Recognition of an Actinoplanes immunity protein by a nanobody

A phenylalanine lies exposed on a beta strand of this target, a greasy spot on a surface otherwise crowded with acids and arginines. A binder must cover it while satisfying the charges around it. The target is Immunity protein 53 of a polymorphic toxin system, from Actinoplanes xinjiangensis; the sequence shown may be one domain of it. Immunity proteins of this kind protect a bacterium from its own toxins. The binder is a nanobody, a single antibody domain that recognises its target mainly through three loops, CDR1 to CDR3.

Target sequence: MRYLIFFETPDGGWRVPRQTLMTRLSTDWPGATLVPAAEMGVTRQRDVGWTYAEDGADIEGWSATDGSGISLEGDDDLTARFAAWYRSLVPDGITVRFSDEMYSFDVEVPAGASPGEVAELLRTS
Starting nanobody: QVQLVESGGGSVQAGGSLRLSCAASGNTFSIYIMGWFRQAPGKEREGVAALRTRTGITYYADSVKGRFTVSLDNAKNTVYLQMNSLKPEDTALYYCAASRVSFVNVDGLSFRPSYWGQGTQVTVSA

Predicted complex (target, then binder):
């Protein structure tokens, strides 16, 4: 199941800067591995890609080229942890959504939400 | 505050072509993404094609890439889906959608719709 974390701003509004994302990945997720640029697919809207593995679980993530969100595919606990982490990169006043690709699961992630709170949203929705 | 009206659906033989239109009216100022979803009987709704209204950048499902083309007429606030080389598996109810959220899934197929059209049926016979 692929999940989406994204936020509402106007075109040309605030975006997660690419270098912020990359610095925070390396700082907050030691052991995350960047996907080589040659494997990104030039016709897709992917910018930064990474994989992460922990205790037999794994996940991959991809950022949108314009910095407006990310997608995650992998373990549900890791998904919740990365979603909470990504929320922390976005200003408190900006609405952040966490959804599946079908928008059948589609919730707001509150500012300051913990990984446990996001895991609860994923489990109960 | 935004209304979407699809047209152009119909029945066609495999290998044929159709062009769908979606006219947007109302407060369209903050619509950043327009596109098309489809739903076949017994299946979940899926994204087909999308485009950014400000830049014209386009996105396609792998299953339609090379066969379908999405385009926008800014003067008419109308998005089109040109469907060529149609296959029976393209049979579905096609929905126009528009978003006030500028995020598009990294594969270009999924965006969060703010508004939906009523749908137009496309039927492709073997």
């Amino acid at each position: 199941m692929r999940y989406l974390i994204f936020f509402e701003t106007p075109d040309g509004g605030w975006r997660v800067p690419r270098q912020t994302l990359m610095t925070r990945l390396s700082t907050d997720w030691p052991g995350a591995t960047l996907v080589p640029a040659a494997e990104m697919g030039v016709t897709r809207q992917r910018d930064v890609g990474w994989t992460y593995a922990e205790d037999g679980a794994d996940i991959e993530g991809w950022s949108a080229t314009d910095g407006s969100g990310i997608s995650l595919e992998g373990d549900d606990d890791l998904t919740a942890r990365f979603a909470a982490w990504y929320r922390s990169l976005v200003p408190d006043g900006i609405t952040v959504r966490f959804s599946d690709e079908m928008y059948s699961f589609d919730v707001e992630v509150p500012a300051g939400a913990s990984p446990g709170e996001v895991a609860e949203l994923l489990r109960t929705s | 505050q935004v209304q979407l009206v699809e047209s152009g659906g119909g029945s066609v033989q495999a290998g044929g072509s159709l062009r769908l239109s979606c006219a947007a009216s109302g407060n369209t100022f903050s619509i950043y993404i327009m596109g098309w979803f489809r739903q076949a009987p017994g299946k979940e709704r899926e994204g087909v094609a999308a485009l950014r209204t400000r830049t014209g950048i386009t996105y396609y499902a792998d299953s339609v890439k090379g066969r379908f083309t999405v385009s926008l007429d800014n003067a008419k606030n109308t998005v089109y889906l040109q469907m060529n080389s149609l296959k029976p598996e393209d049979t579905a109810l096609y929905y126009c959608a528009a978003s006030r959220v500028s995020f598009v899934n990294v594969d270009g197929l999924s965006f969060r719709p703010s508004y939906w059209g009523q749908g137009t049926q496309v039927t492709v016979s073997a």

Residues are numbered sequentially along each chain. All structures and binding outcomes described here were computed from modelled interfaces, and none has been measured. Whether any of these nanobodies really binds is unknown.

The exposed phenylalanine is the target's F6. In the starting model, three CDR3 residues of the nanobody met it: V101, F103 and R112. Nearby, binder N105 and S110 hydrogen-bonded to target E101, and binder D107 paired with target R2 and R46. At the other end of the site, binder Y32 and R52 faced the target loop carrying P10 and D11. This starting design was the first reference, and each variant below was compared with the reference of its moment.

The first variant carried Y to W at position 59, in CDR2. Y59 rested against target Q45. Computed binding was about unchanged, and the reference stayed as it was. W59 kept the contact with Q45, probably because either aromatic ring offers a broad surface to that side chain.

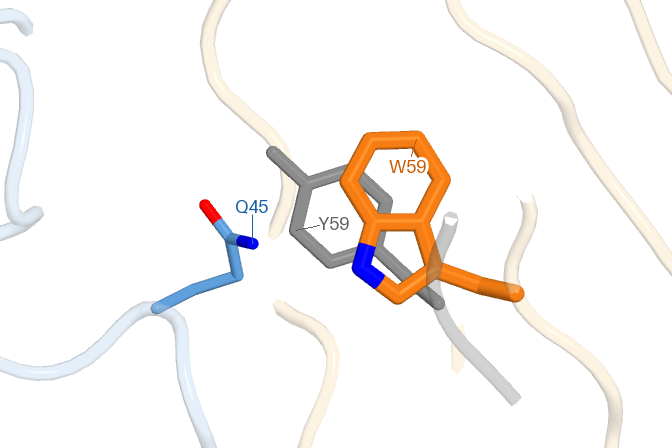
Y to W at position 59 beside target Q45, with the old side chain in gray, the new one in orange and the target residue in blue. These views use one predicted model apiece and draw its polar contacts as dashes; the text follows the consensus of the predictions, so the two can differ.

Next came Y to R at position 32, in CDR1, where the tyrosine lay against target P10 and D11. Computed binding went down, so Y32 was kept. The model did not place R32 reliably enough to read its contacts. Arginine's charge might have suited D11, but the loss of the aromatic ring against P10 probably cost more.

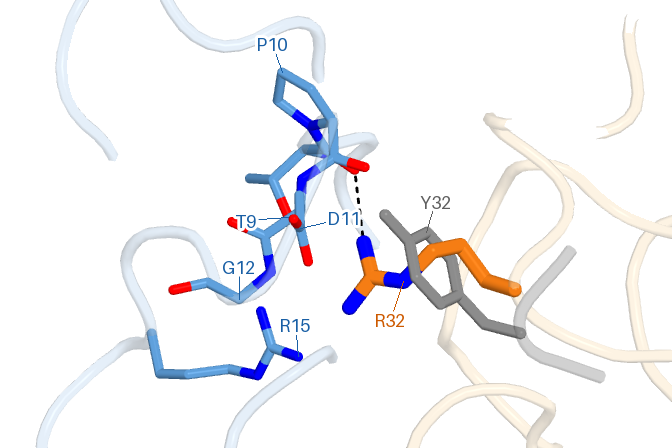
Y to R at position 32, near target P10, D11 and R15.

The third variant had F to I at position 103, in CDR3. F103 covered target L4, F6, S68 and G69. Computed binding dropped sharply, and F103 stayed in the reference. No dependable contacts could be read for I103. Isoleucine is also hydrophobic, so the likely loss was the size and flatness of the aromatic ring.

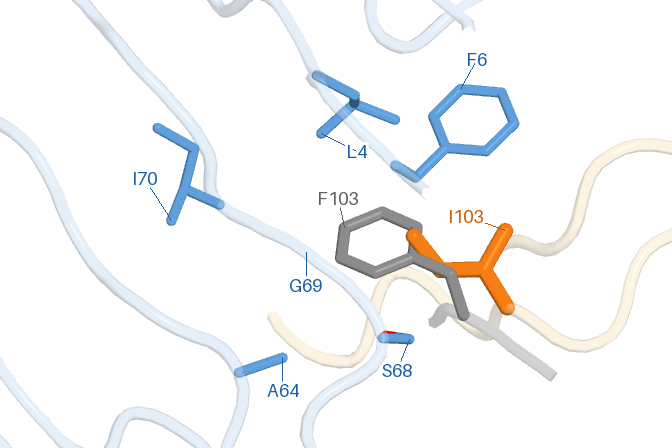
F to I at position 103, over target L4, F6, S68 and G69.

Two mutations were then made together: R to K at position 54 in CDR2, and R to Q at position 112 in CDR3. R54 only grazed target D11. R112 did far more, lying against F6, R97 and Y103, forming a salt bridge with D106 and hydrogen-bonding to Y103 through its backbone, despite the like charge of R97 close by. Computed binding fell steeply, and neither mutation was kept. The new side chains had no trustworthy placement. Glutamine cannot form a salt bridge with D106, which may have contributed, but the pair was not separated.

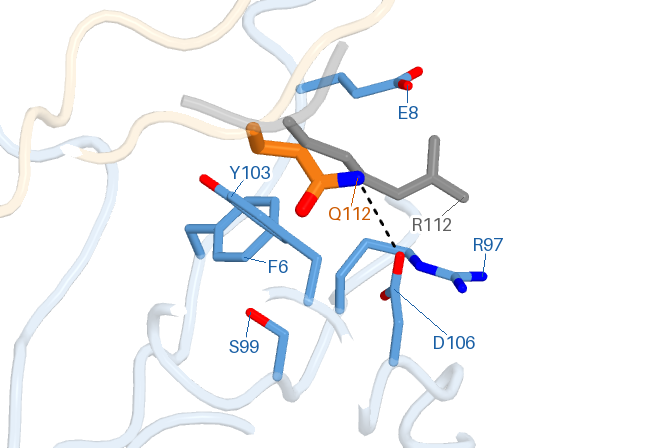
R to Q at position 112, near target F6, R97, Y103 and D106.

Another double variant joined Y to Q at position 59 with R to K at position 112. The starting residues were the tyrosine on target Q45 and the arginine bound to D106. Computed binding went down, and the reference was unchanged. Contacts of Q59 and K112 could not be read with confidence. Lysine keeps the positive charge, so charge alone may not be enough at 112, though the loss of the ring at 59 could equally be involved.

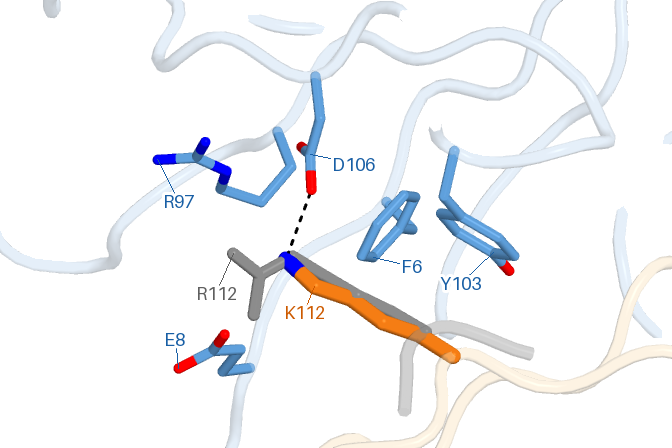
R to K at position 112, near target F6, R97, Y103 and D106.

Position 32 was changed again, Y to K, along with S to H at position 110 in CDR3. Y32 touched target P10 and D11, while the side chain of S110 hydrogen-bonded to the backbone of E101. Computed binding declined, and both original residues remained. The model left K32 and H110 uncertain. Lysine, like arginine, lacks an aromatic face for P10, and histidine is bulkier than serine; either could have mattered.

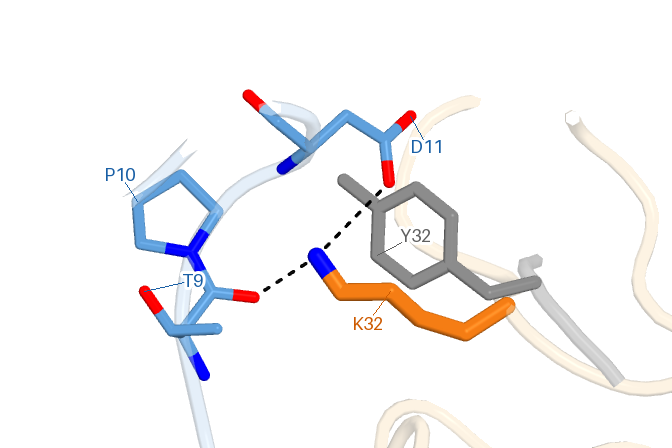
Y to K at position 32, near target P10 and D11.

The following variant combined I to R at position 57 in CDR2 with N to P at position 105 in CDR3. I57 had no steady contact with the target, whereas N105 touched L4 and hydrogen-bonded to E101. Computed binding was lower, and the reference stood. Neither new residue could be placed securely. Proline's side chain cannot hydrogen-bond to E101, a plausible part of the loss, but the effect of R57 was not isolated.

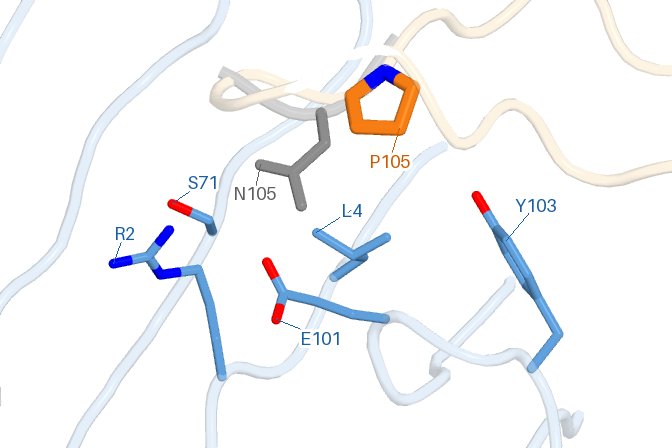
N to P at position 105, near target L4, S71 and E101.

D to S at position 107, in CDR3, was tested by itself. D107 lay against target R2 and formed salt bridges with R2 and R46. Computed binding went down, and D107 was retained. S107 gave no readable contacts. Being small and uncharged, serine could neither pair with the arginines nor offer much surface in exchange.

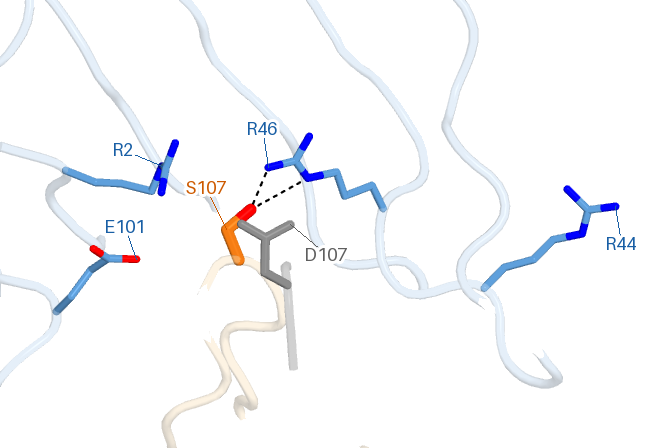
D to S at position 107, near target R2 and R46.

At position 111, also in CDR3, the mutation was F to Y. F111 made only a marginal contact with target Y103. Computed binding worsened, so the phenylalanine stayed. The placement of Y111 was too uncertain to interpret, and the slight contact made before does not explain the result.

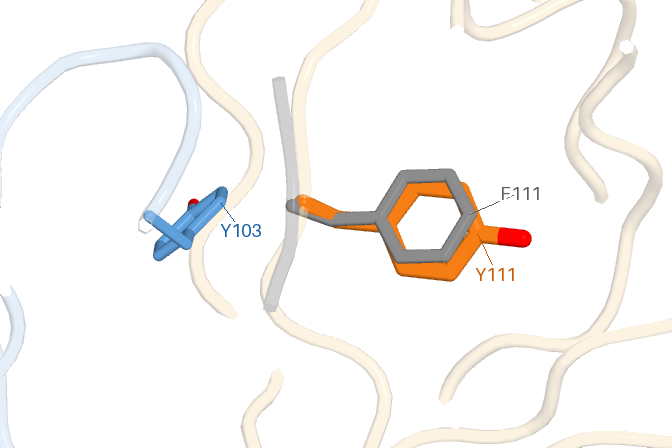
F to Y at position 111, beside target Y103.

P to L at position 113, near the end of CDR3, changed another residue that brushed target Y103. Computed binding again came out below the reference, which kept P113. L113 had no reliable position in the model, and here too the contacts offer no clear reason.

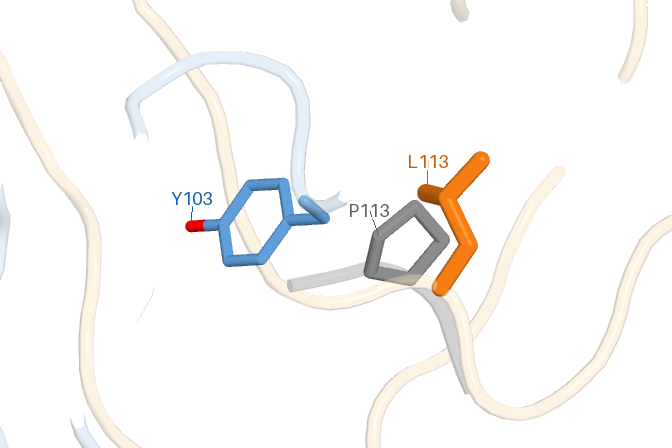
P to L at position 113, beside target Y103.

A further pair was D to R at position 107 and R to N at position 112. The aspartate paired with target R2 and R46, the arginine with D106. Computed binding plunged, and neither mutation was carried forward. The new contacts could not be resolved. The double change put a positive charge where target arginines cluster and removed one facing D106, so both charge matches were probably upset; their shares are unknown.

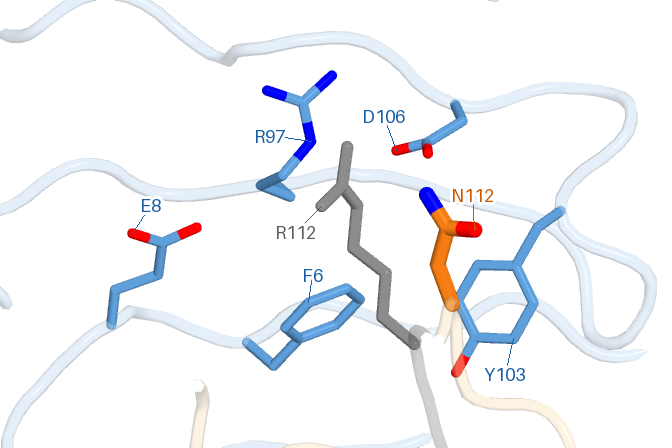
R to N at position 112, laid onto the earlier design's pose, near target F6, R97, Y103 and D106.

S to G at position 110 stood alone in the next variant. The S110 side chain hydrogen-bonded to the backbone of target E101. Computed binding decreased, and S110 was kept. G110 was not confidently placed, but glycine has no side chain with which to make that bond, which probably explains at least part of the drop.

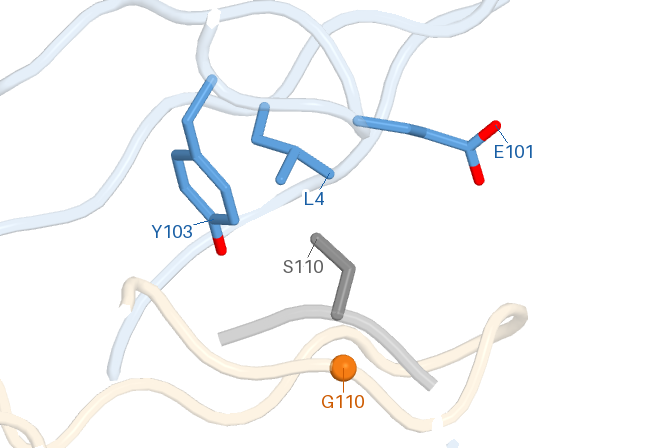
S to G at position 110, near target L4, E101 and Y103.

Position 32 then received Y to W. The tyrosine was still lying against target P10 and D11. Computed binding went up, and W32 became part of the new reference. The tryptophan kept both contacts, and binder S102 gained a hydrogen bond to the backbone of target T9. The larger aromatic surface probably suited P10 better.

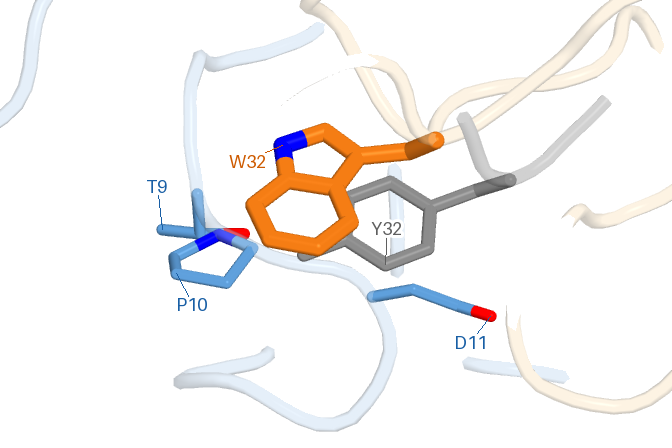
Y to W at position 32, near target T9, P10 and D11.

From this reference, one variant paired W to Y at position 32 with F to V at position 103. W32 covered target P10 and D11; F103 covered L4, F6, S68 and G69. Computed binding fell heavily, and W32 and F103 both stayed. No contacts could be assigned to the replacements. Both mutations shrank a hydrophobic surface, a likely cause, though the test did not divide the loss between them.

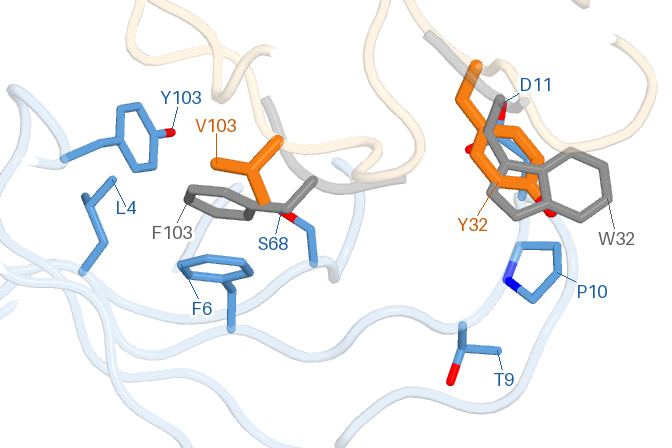
W to Y at position 32 and F to V at position 103, near target L4, F6, P10 and D11.

T to L at position 55 in CDR2 was joined with N to F at position 105. T55 made only a faint contact with target D11, while N105 touched L4 and hydrogen-bonded to E101. Computed binding was much reduced, and the reference did not change. The model gave no firm position for L55 or F105. Phenylalanine's side chain cannot replace the hydrogen bond to E101, which may be one reason.

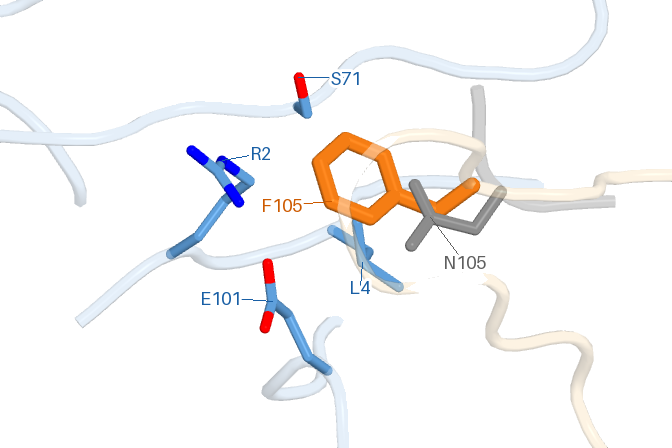
N to F at position 105, near target L4, S71 and E101.

Two CDR3 mutations came together next: S to V at position 102 and D to L at position 107. S102 touched target D11 and hydrogen-bonded to R15 and the backbone of T9; D107 held a salt bridge with R46. Computed binding rose strongly, and both mutations entered the reference. L107 settled against R2, W62 and S71, with a backbone hydrogen bond to R2, while V102 made only light contacts. F103 also reached A64 and I70, and N105 gained a hydrogen bond to S71, although R52 lost its salt bridge with D11. Leucine's greasy contact with W62 probably outweighed the lost charge pair, but the share due to V102 is unknown.

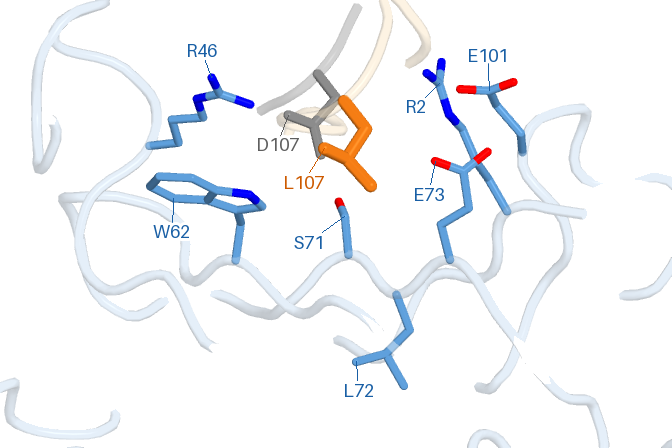
D to L at position 107, near target R2, R46, W62 and S71.

This was the best design overall, with computed binding far above the start. It carries W32, V102 and L107, and its predicted interface is only moderately certain.

Final nanobody: QVQLVESGGGSVQAGGSLRLSCAASGNTFSIWIMGWFRQAPGKEREGVAALRTRTGITYYADSVKGRFTVSLDNAKNTVYLQMNSLKPEDTALYYCAASRVVFVNVLGLSFRPSYWGQGTQVTVSA

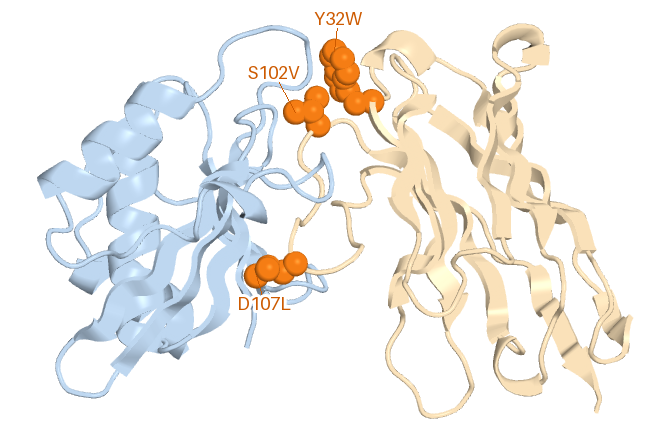
The whole final complex, with the target in pale blue, the binder in pale orange and the side chains that differ from the start as orange spheres.

The predictions suggest that this target wants a hydrophobic core framed by a few exact polar contacts. Over F6 and its neighbours, position 103 favoured a large aromatic: isoleucine alone was predicted to be much weaker, and valine failed to help in a pair. Position 32 also favoured an aromatic against P10 and D11, with tryptophan ahead of tyrosine and arginine behind both. Position 59 accepted either tyrosine or tryptophan beside Q45. At 107, leucine came with the largest predicted gain, shared with V102, while serine alone was unfavourable; a small polar residue is best avoided there, and arginine looked poor in a pair. Serine at 110 appeared worth keeping for E101, since glycine alone lowered computed binding. Asparagine at 105 and arginine at 112 also seem worth keeping, for E101 and D106 respectively, but their replacements were tried only alongside other mutations, so that advice is less certain. F111 and P113 are also best left alone, for reasons the contacts do not show.